Side-chain recognition between a helical minibinder and a CBM6 domain-containing protein

The starting design is a 77-residue minibinder whose two helices, joined by a loop, lie against a CBM6 domain-containing protein from Asticcacaulis. All structures here are computer models, and all binding outcomes are predictions drawn from them, not measurements.

Target sequence: MLNRRLCLAGMTGASLSVMAGIARAADPLLVYADGLAPGWWIGGWTKNTPQFPLEDQKPVQLTMEGWNAFTFQTGTPVDTTAYKTLTIVVHGGDEGKQEFKLSAKLGDKVVSQEMNVKCQKGQWGRVDVPLSRMKIKGPIDTLFLQNKSPDKMAPFYVNFVLFQ

Starting binder sequence: DFLNSPEGLQALISVIKEIIAALVKKNLEAIENSGKPRSKAEKKEIARDRKMLTKYSKLLAKVEKKYKEEKKKEKKQ

Modelled complex:
Amino acid sequence: MLNRRLCLAGMTGASLSVMAGIARAADPLLVYADGLAPGWWIGGWTKNTPQFPLEDQKPVQLTMEGWNAFTFQTGTPVDTTAYKTLTIVVHGGDEGKQEFKLSAKLGDKVVSQEMNVKCQKGQWGRVDVPLSRMKIKGPIDTLFLQNKSPDKMAPFYVNFVLFQ
Amino acid sequence: DFLNSPEGLQALISVIKEIIAALVKKNLEAIENSGKPRSKAEKKEIARDRKMLTKYSKLLAKVEKKYKEEKKKEKKQ
């Protein structure tokens, strides 16, 4: 009963062009999409509210004080060589201009370069971080987001964190 | 039963991953078009696609857990 034909029939509202596109796409690994993906949890020392209703999404709301850090963590380390891109969707809320550094860890060890992410006022932005630019050294179990300034940032929002 | 075998579970995992990939693509495209006006029908479709993504992500986790359990039984023999 569960086969390719049943899958297509079950997705009659989805276009056949979307199914054709799957043959070329990597299988994504979800970290957060309107909620934590199974096997992931939140850490760090930043005030946050998961599943905060904003427009038609349920991002994590973050209020980062100076030097605050926020993490997505997993108990099953990710082999990032299976993917090309780390996608993060951000929203700058009422003020925008929030900037944070994104890196990856394995346990306590930072195993990537930092990538800068900036939010825009009042709108969603898709940021595709090439994993090759992160120069990741081995598997990771932590996505590490940090405000690397002394200044508090106005609330901002993170959703659709995934590898693909 | 084939659906309880490692082979059947692996096939099911593959199908679920294809569905998730399609839903991810649709959701990311919707985000890139978020500045455009949307009809009530378009908003409803977007909401449904998000619910489906959550549903299949949870289903994948359940099936993957079952696959690991069945793989351990096979390896023990």

On the binder's first helix, Val24, Asn27, Leu28 and Ile31 cover a largely nonpolar patch made of target Pro28, Thr87, Val89, Phe160 and Leu162, while Glu32 pairs with target Arg126. Earlier turns of this helix meet target Asp27 and the target's N-terminal segment. From the second helix, Arg50 forms salt bridges with target Asp34 and Asp56, Leu53 rests on target Leu30, and Ala61 meets target Pro38. Arg38, in the binder's loop, also pairs with target Asp56.

Each step mutates the template, meaning the best binder so far, and is judged against it.

Step 1. Glu18Asp, Ser34His, Glu45Asp and Leu53Ile are made together. Binder Glu18 lies against target Ile22, Ser34 grazes target Trp124, Glu45 has no lasting contact, and Leu53 rests on target Leu30. The combination is expected to hurt binding and is dropped. In a shifted pose, Asp18 pairs with target Arg24 but approaches the like charge of target Asp27. His34 and Asp45 hold no contact, and Ile53 only brushes the surface. The binder also loses its packing on target Pro28 through Val24 and both salt bridges to target Asp56, although Ile20 gains target Leu30. No single mutation can be blamed.

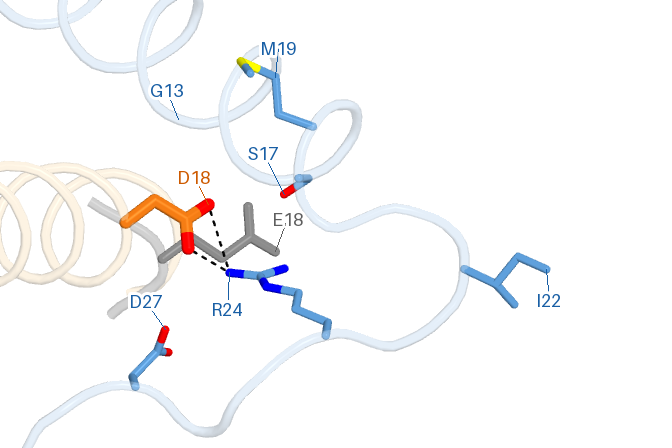
Glu18Asp with target Ile22, Arg24 and Asp27 nearby; the old side chain is gray, the new one orange and the target's residues blue. Here and below, any dashes link polar atoms that lie close in one sampled model; the text goes by what most predictions agree on, which may be fewer bonds.

Step 2. Ile31Leu alters the first-helix residue that packs against target Val89 and Phe160. The calculation strongly disfavors it, and Ile31 stays. No reliable pose emerges, so there are no new contacts to read. Leucine is as large and as nonpolar as isoleucine but branches one carbon farther from the backbone, which suggests that this patch discriminates by shape.

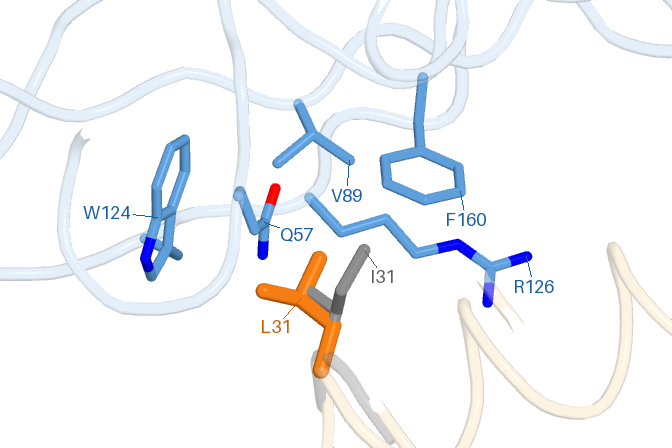
Ile31Leu with target Val89, Trp124, Arg126 and Phe160.

Step 3. Asn27Glu places a charge where the binder's first helix lies on target Phe160. Predicted binding is essentially unchanged, and the template is retained. Glu27 still packs on the ring. As the pose shifts, binder Leu28 and Leu53 also reach it, while Arg50 loses its salt bridge to target Asp56. Position 27 seems to accept either an amide or an acid.

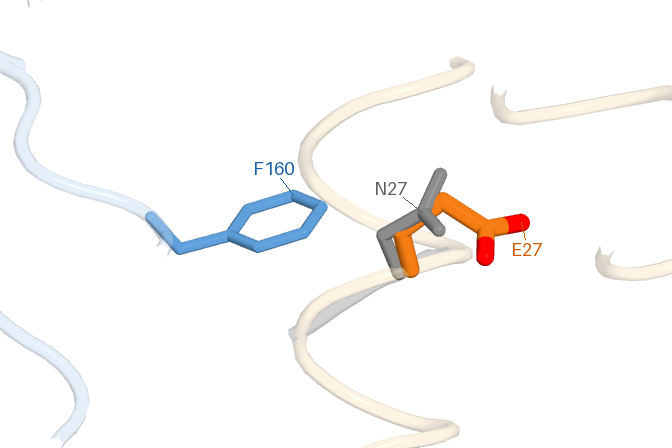
Asn27Glu beside target Phe160.

Step 4. Ile20Leu changes a first-helix residue that only skims target Pro28 and Leu30. This is expected to hurt badly, and it is not kept. The binder adopts a different pose, in which Leu20 has no stable contact with the target. Such light original contacts hardly explain the penalty; isoleucine may instead help to position the binder's helices.

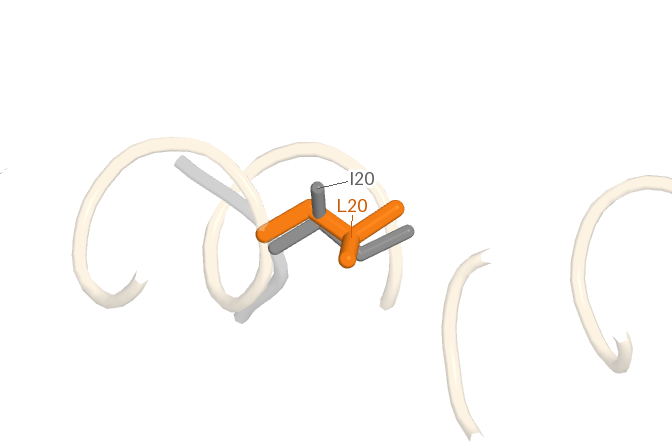
Ile20Leu, with the old binder laid onto the new pose and no target residue close enough to draw.

Step 5. Arg50Asn shortens a well-connected side chain of the second helix. The arginine forms salt bridges with target Asp34 and Asp56, hydrogen-bonds to the backbone of the latter, and packs against target Asp56, Gln57 and Phe160. The mutation is heavily disfavored by the calculation, so Arg50 remains. Asn50 touches only target Asp34, to which it makes a hydrogen bond. A short, neutral amide probably can neither span this site nor complement its negative charge.

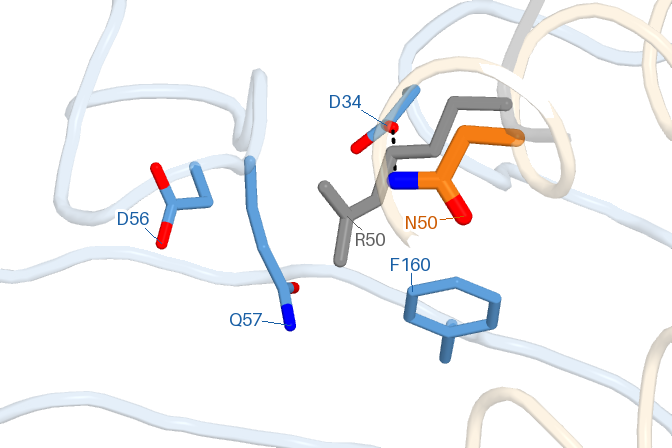
Arg50Asn with target Asp34, Asp56, Gln57 and Phe160.

Step 6. Thr54Met falls one turn farther along the second helix, where the threonine just brushes target Ala33. It is expected to help, and this design becomes the template. Met54 packs against target Ala33, Leu36 and Ala37. Its long, flexible side chain likely covers nonpolar loop surface that threonine cannot reach. The gain comes even though binder Arg38 and Arg50 both lose their salt bridges to target Asp56, so those pairings appear dispensable.

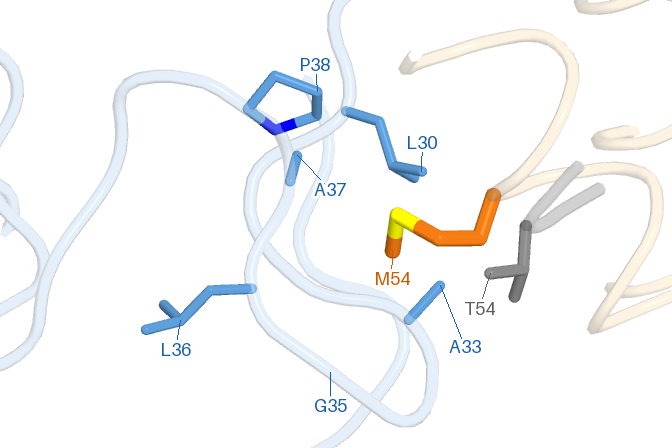
Thr54Met with target Ala33, Leu36 and Ala37.

Step 7. Ala21Arg, Lys43Val, Met54Ala and Ala61Leu are combined. In the template, Ala21 meets target Pro28, Lys43 lies on target Asp56, Met54 covers the loop around target Ala33, and Ala61 meets target Pro38. The calculation disfavors the set by a wide margin, and it is discarded. The pose shifts, with Arg21 and Leu61 still on their respective prolines but Val43 and Ala54 out of steady contact. Losing the methionine's packing plausibly contributes, although its share cannot be separated from the others.

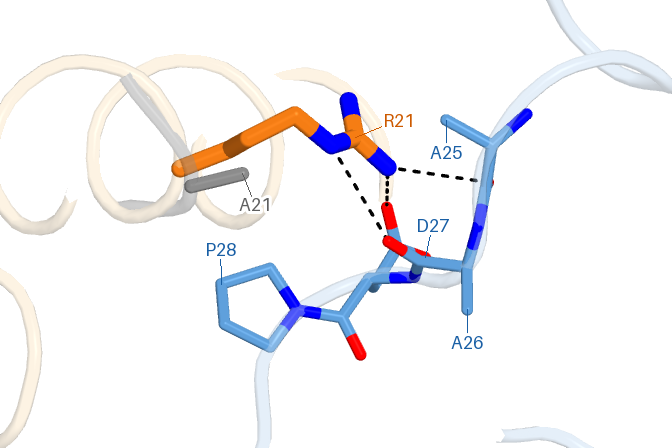
Ala21Arg near target Asp27 and Pro28, with the old binder laid onto the new pose.

Step 8. Lys17Glu reverses the charge of a first-helix residue that packs on target Asp27 and, in this template, forms a salt bridge with it. The reversal is expected to hurt and is not carried forward. Glu17 stays against the aspartate as the pose shifts. Two carboxylates now sit close together, making repulsion the likely cause.

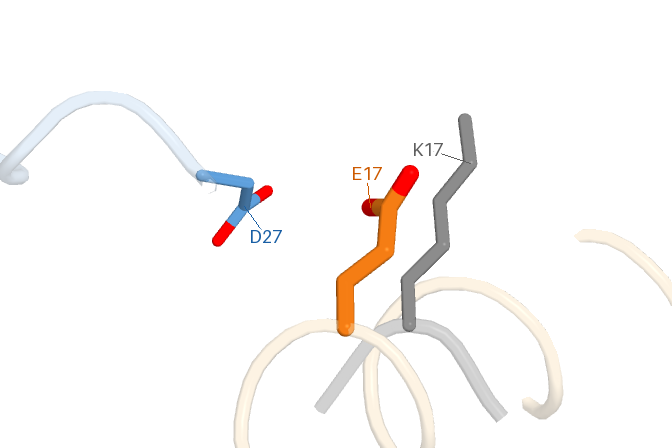
Lys17Glu beside target Asp27.

Step 9. Ser57Ala removes a hydroxyl from the second helix, at a position in glancing contact with target Leu30 and Pro38. The calculation favors it, and the template now carries Ala57. The alanine touches the same residues just as lightly, while binder Leu53 gains packing on target Phe160. A methyl group may suit these nonpolar neighbors better than a hydroxyl does, and alanine's preference for helices may steady the binder.

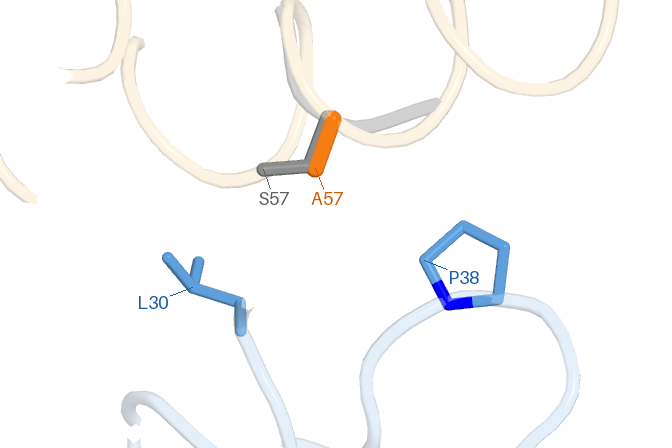
Ser57Ala with target Leu30 and Pro38, the old binder laid onto the new pose.

Step 10. Lys76Gln neutralizes a residue at the binder's C-terminal end that has no persistent contact with the target. The prediction scarcely moves, and Lys76 is kept. Gln76 is equally detached, consistent with a position outside the interface.

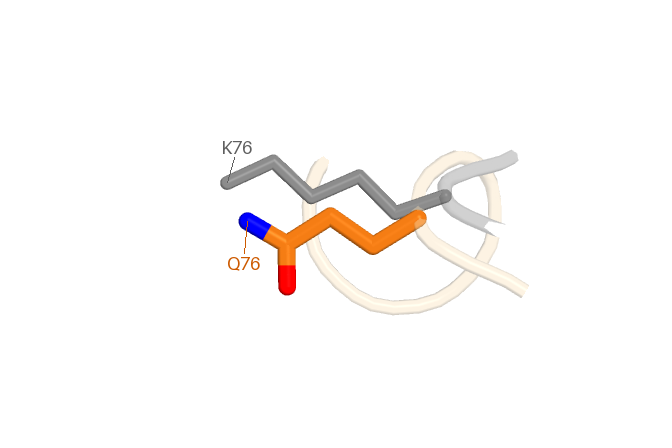
Lys76Gln, with no target residue near enough to be shown.

Step 11. Lys17Arg exchanges one base for another where the binder's lysine now simply packs on target Asp27. The calculation finds little to choose between them, so the template stands. Arg17 makes the same contact, while binder Leu53 slips off target Phe160. Either positive side chain seems acceptable beside this acid.

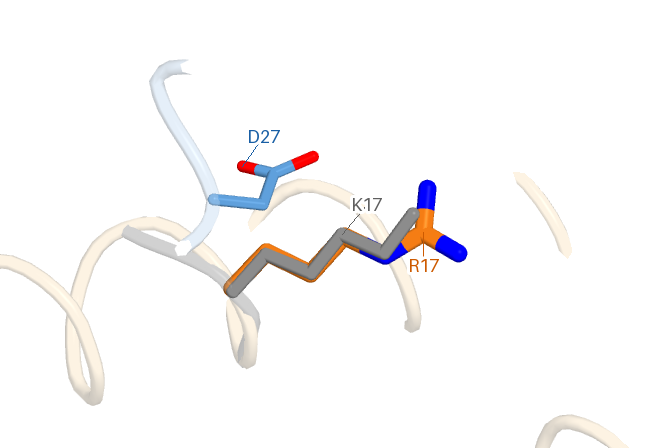
Lys17Arg beside target Asp27.

Step 12. Lys17Asn, Asn27Gln, Glu32Asp and Glu70Gln are introduced at once. Binder Lys17 lies on target Asp27, Asn27 lies on target Phe160, Glu32 both packs and pairs with target Arg126, and Glu70 has no regular partner. Together the mutations are expected to help, and all four enter the template. Asn17 hydrogen-bonds to target Asp27, Gln27 stays on the aromatic ring, Asp32 keeps the salt bridge without the packing, and Gln70 remains free. In the shifted pose, binder Ile31 gains target Trp124, while Leu53 leaves target Phe160. The new hydrogen bond and aromatic contact are plausible contributors, but no mutation is isolated.

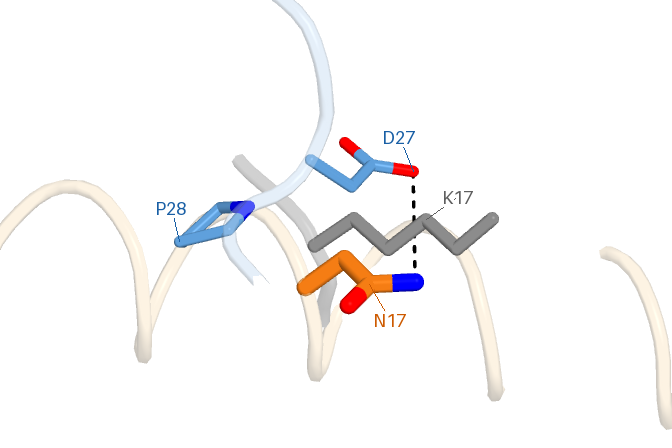
Lys17Asn with target Asp27 and Pro28.

Step 13. Glu18Asp is made alone, in a template where binder Glu18 packs against target Asn3. It is expected neither to help nor to hurt, and Glu18 stays. Asp18 gives up that contact and comes near the like charge of target Asp27. This hints that the other mutations account for the penalty in step 1, though the template has since changed.

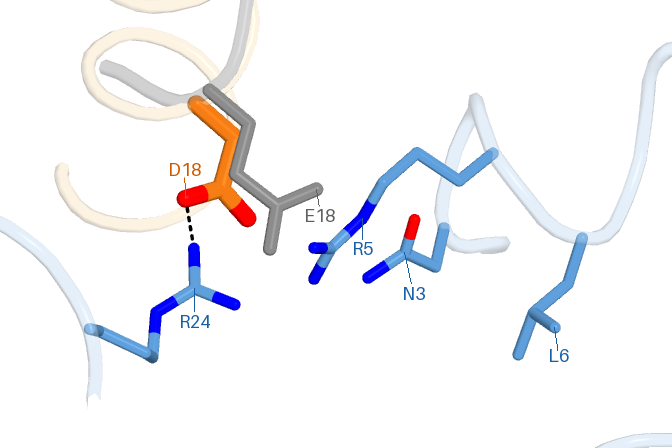
Glu18Asp with target Asn3, Arg5, Leu6 and Arg24.

Step 14. Arg50Lys replaces the binder residue that pairs with target Asp34, hydrogen-bonds to the backbone of target Asp56, and packs on target Gln57 and Phe160. The predicted result is about level with the template, which keeps its arginine. Lys50 preserves the salt bridge, the backbone hydrogen bond and the contact with target Phe160, although binder Ile31 loses target Trp124. Set beside the asparagine of step 5, this suggests that length and positive charge matter more than the guanidinium group itself.

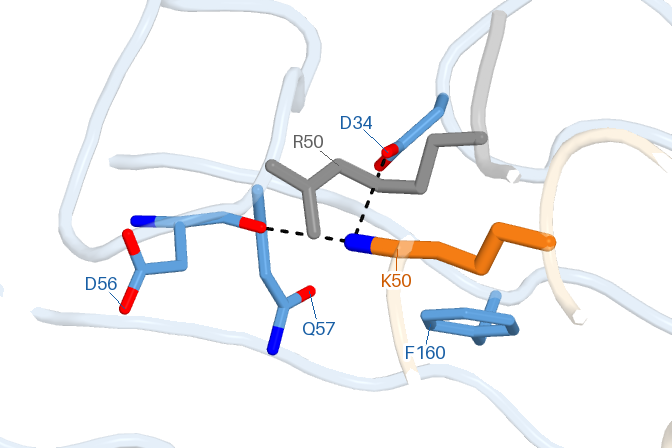
Arg50Lys with target Asp34, Asp56, Gln57 and Phe160.

Step 15. Glu18Lys reverses the charge of the binder residue resting on target Asn3. The calculation shows no real preference, and the mutation is not adopted. The pose shifts, leaving Lys18 in faint contact with target Ser15. Since both charges are tolerated, position 18 probably contributes little to recognition.

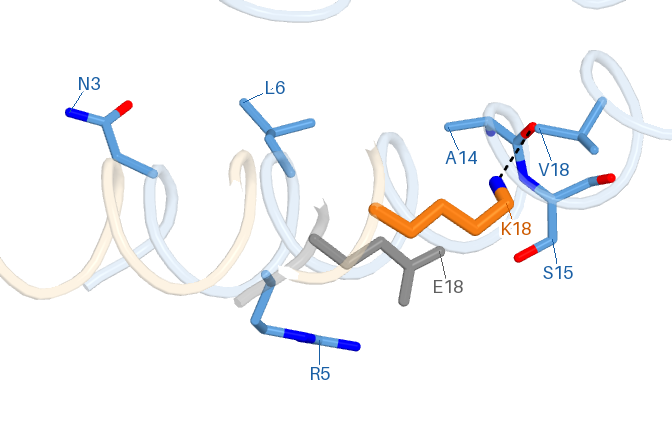
Glu18Lys with target Asn3, Ser15 and Val18.

Step 16. Glu64Gln removes a charge from the second helix, at a position without a steady target partner. No appreciable change in binding is expected, and the template is left as it is. The pose shifts, but Gln64 likewise finds no partner, which likely explains the indifference.

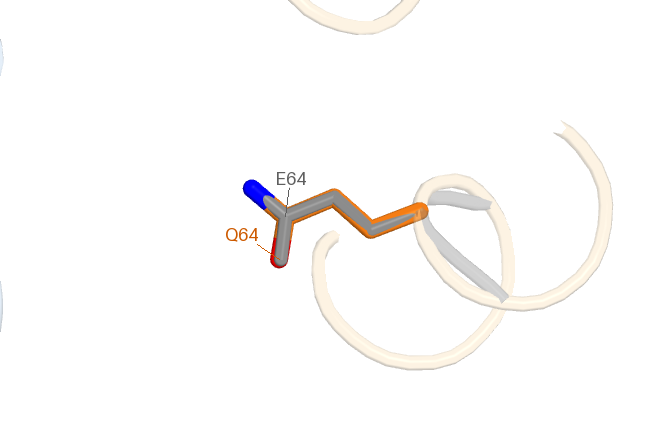
Glu64Gln, with the old binder laid onto the new pose and no target residue within drawing range.

Step 17. Ile20Thr, Arg50Phe, Ala57Leu and Ala61Met are made together. Binder Ile20 grazes target Pro28, Arg50 links target Asp34 to the backbone of target Asp56, Ala57 lightly touches target Leu30 and Pro38, and Ala61 packs on that proline. The set is expected to hurt severely and is rejected. The model yields no trustworthy pose. Phenylalanine cannot form the arginine's salt bridge, the larger residues at 57 and 61 may crowd the interface, and position 20 has already proved sensitive, but these possibilities cannot be told apart.

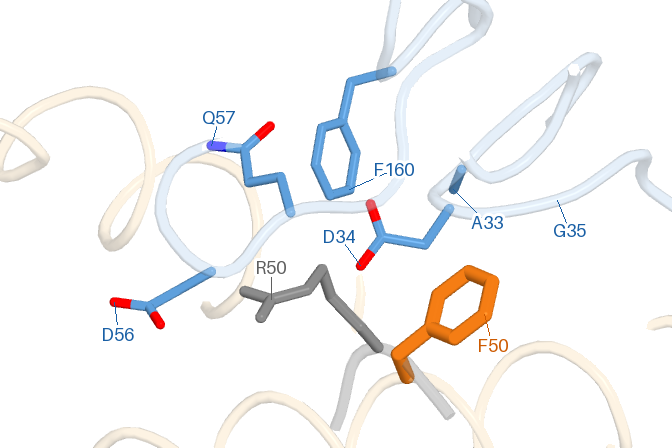
Arg50Phe with target Asp34, Asp56, Gln57 and Phe160.

The best design overall is the template from step 12, which carries Lys17Asn, Asn27Gln, Glu32Asp, Thr54Met, Ser57Ala and Glu70Gln. The calculation strongly favors it over the starting design and models its interface with confidence.

Final binder sequence: DFLNSPEGLQALISVINEIIAALVKKQLEAIDNSGKPRSKAEKKEIARDRKMLMKYAKLLAKVEKKYKEQKKKEKKQ

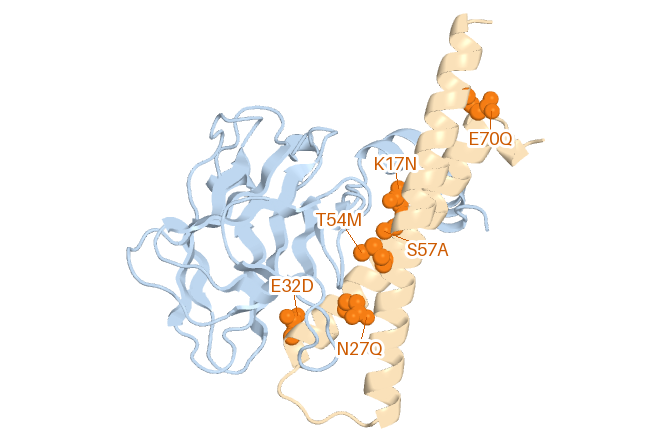
The whole final complex, with the target pale blue, the binder pale orange and the side chains that differ from the start as orange spheres.

For this target, the predictions favor a nonpolar center with well-matched polar edges. On the binder's first helix, Ala21, Val24, Leu28 and Ile31 cover the surface from target Pro28 and Leu162 to Thr87, Val89, Trp124 and Phe160. Isoleucine is strongly preferred to leucine at binder positions 31 and 20, even though the latter hardly touches the target. On the second helix, Leu53 covers target Leu30, and Lys58 and Ala61 meet target Pro38. The calculation favors methionine's nonpolar reach at binder position 54, against the loop holding target Ala33 and Ala37, and alanine over serine at 57.

Among the polar positions, binder residue 50 is best long and positive, either arginine or lysine, to join target Asp34 and the backbone of target Asp56. An acid at binder position 32 pairs with target Arg126 in the favored designs, and position 17 accepts asparagine or a base opposite target Asp27. Binder position 27 tolerates several polar side chains, while 18, 64 and 76 appear permissive. The predictions argue against an acid at 17, a short neutral residue at 50, and the assumption that leucine can stand in for isoleucine.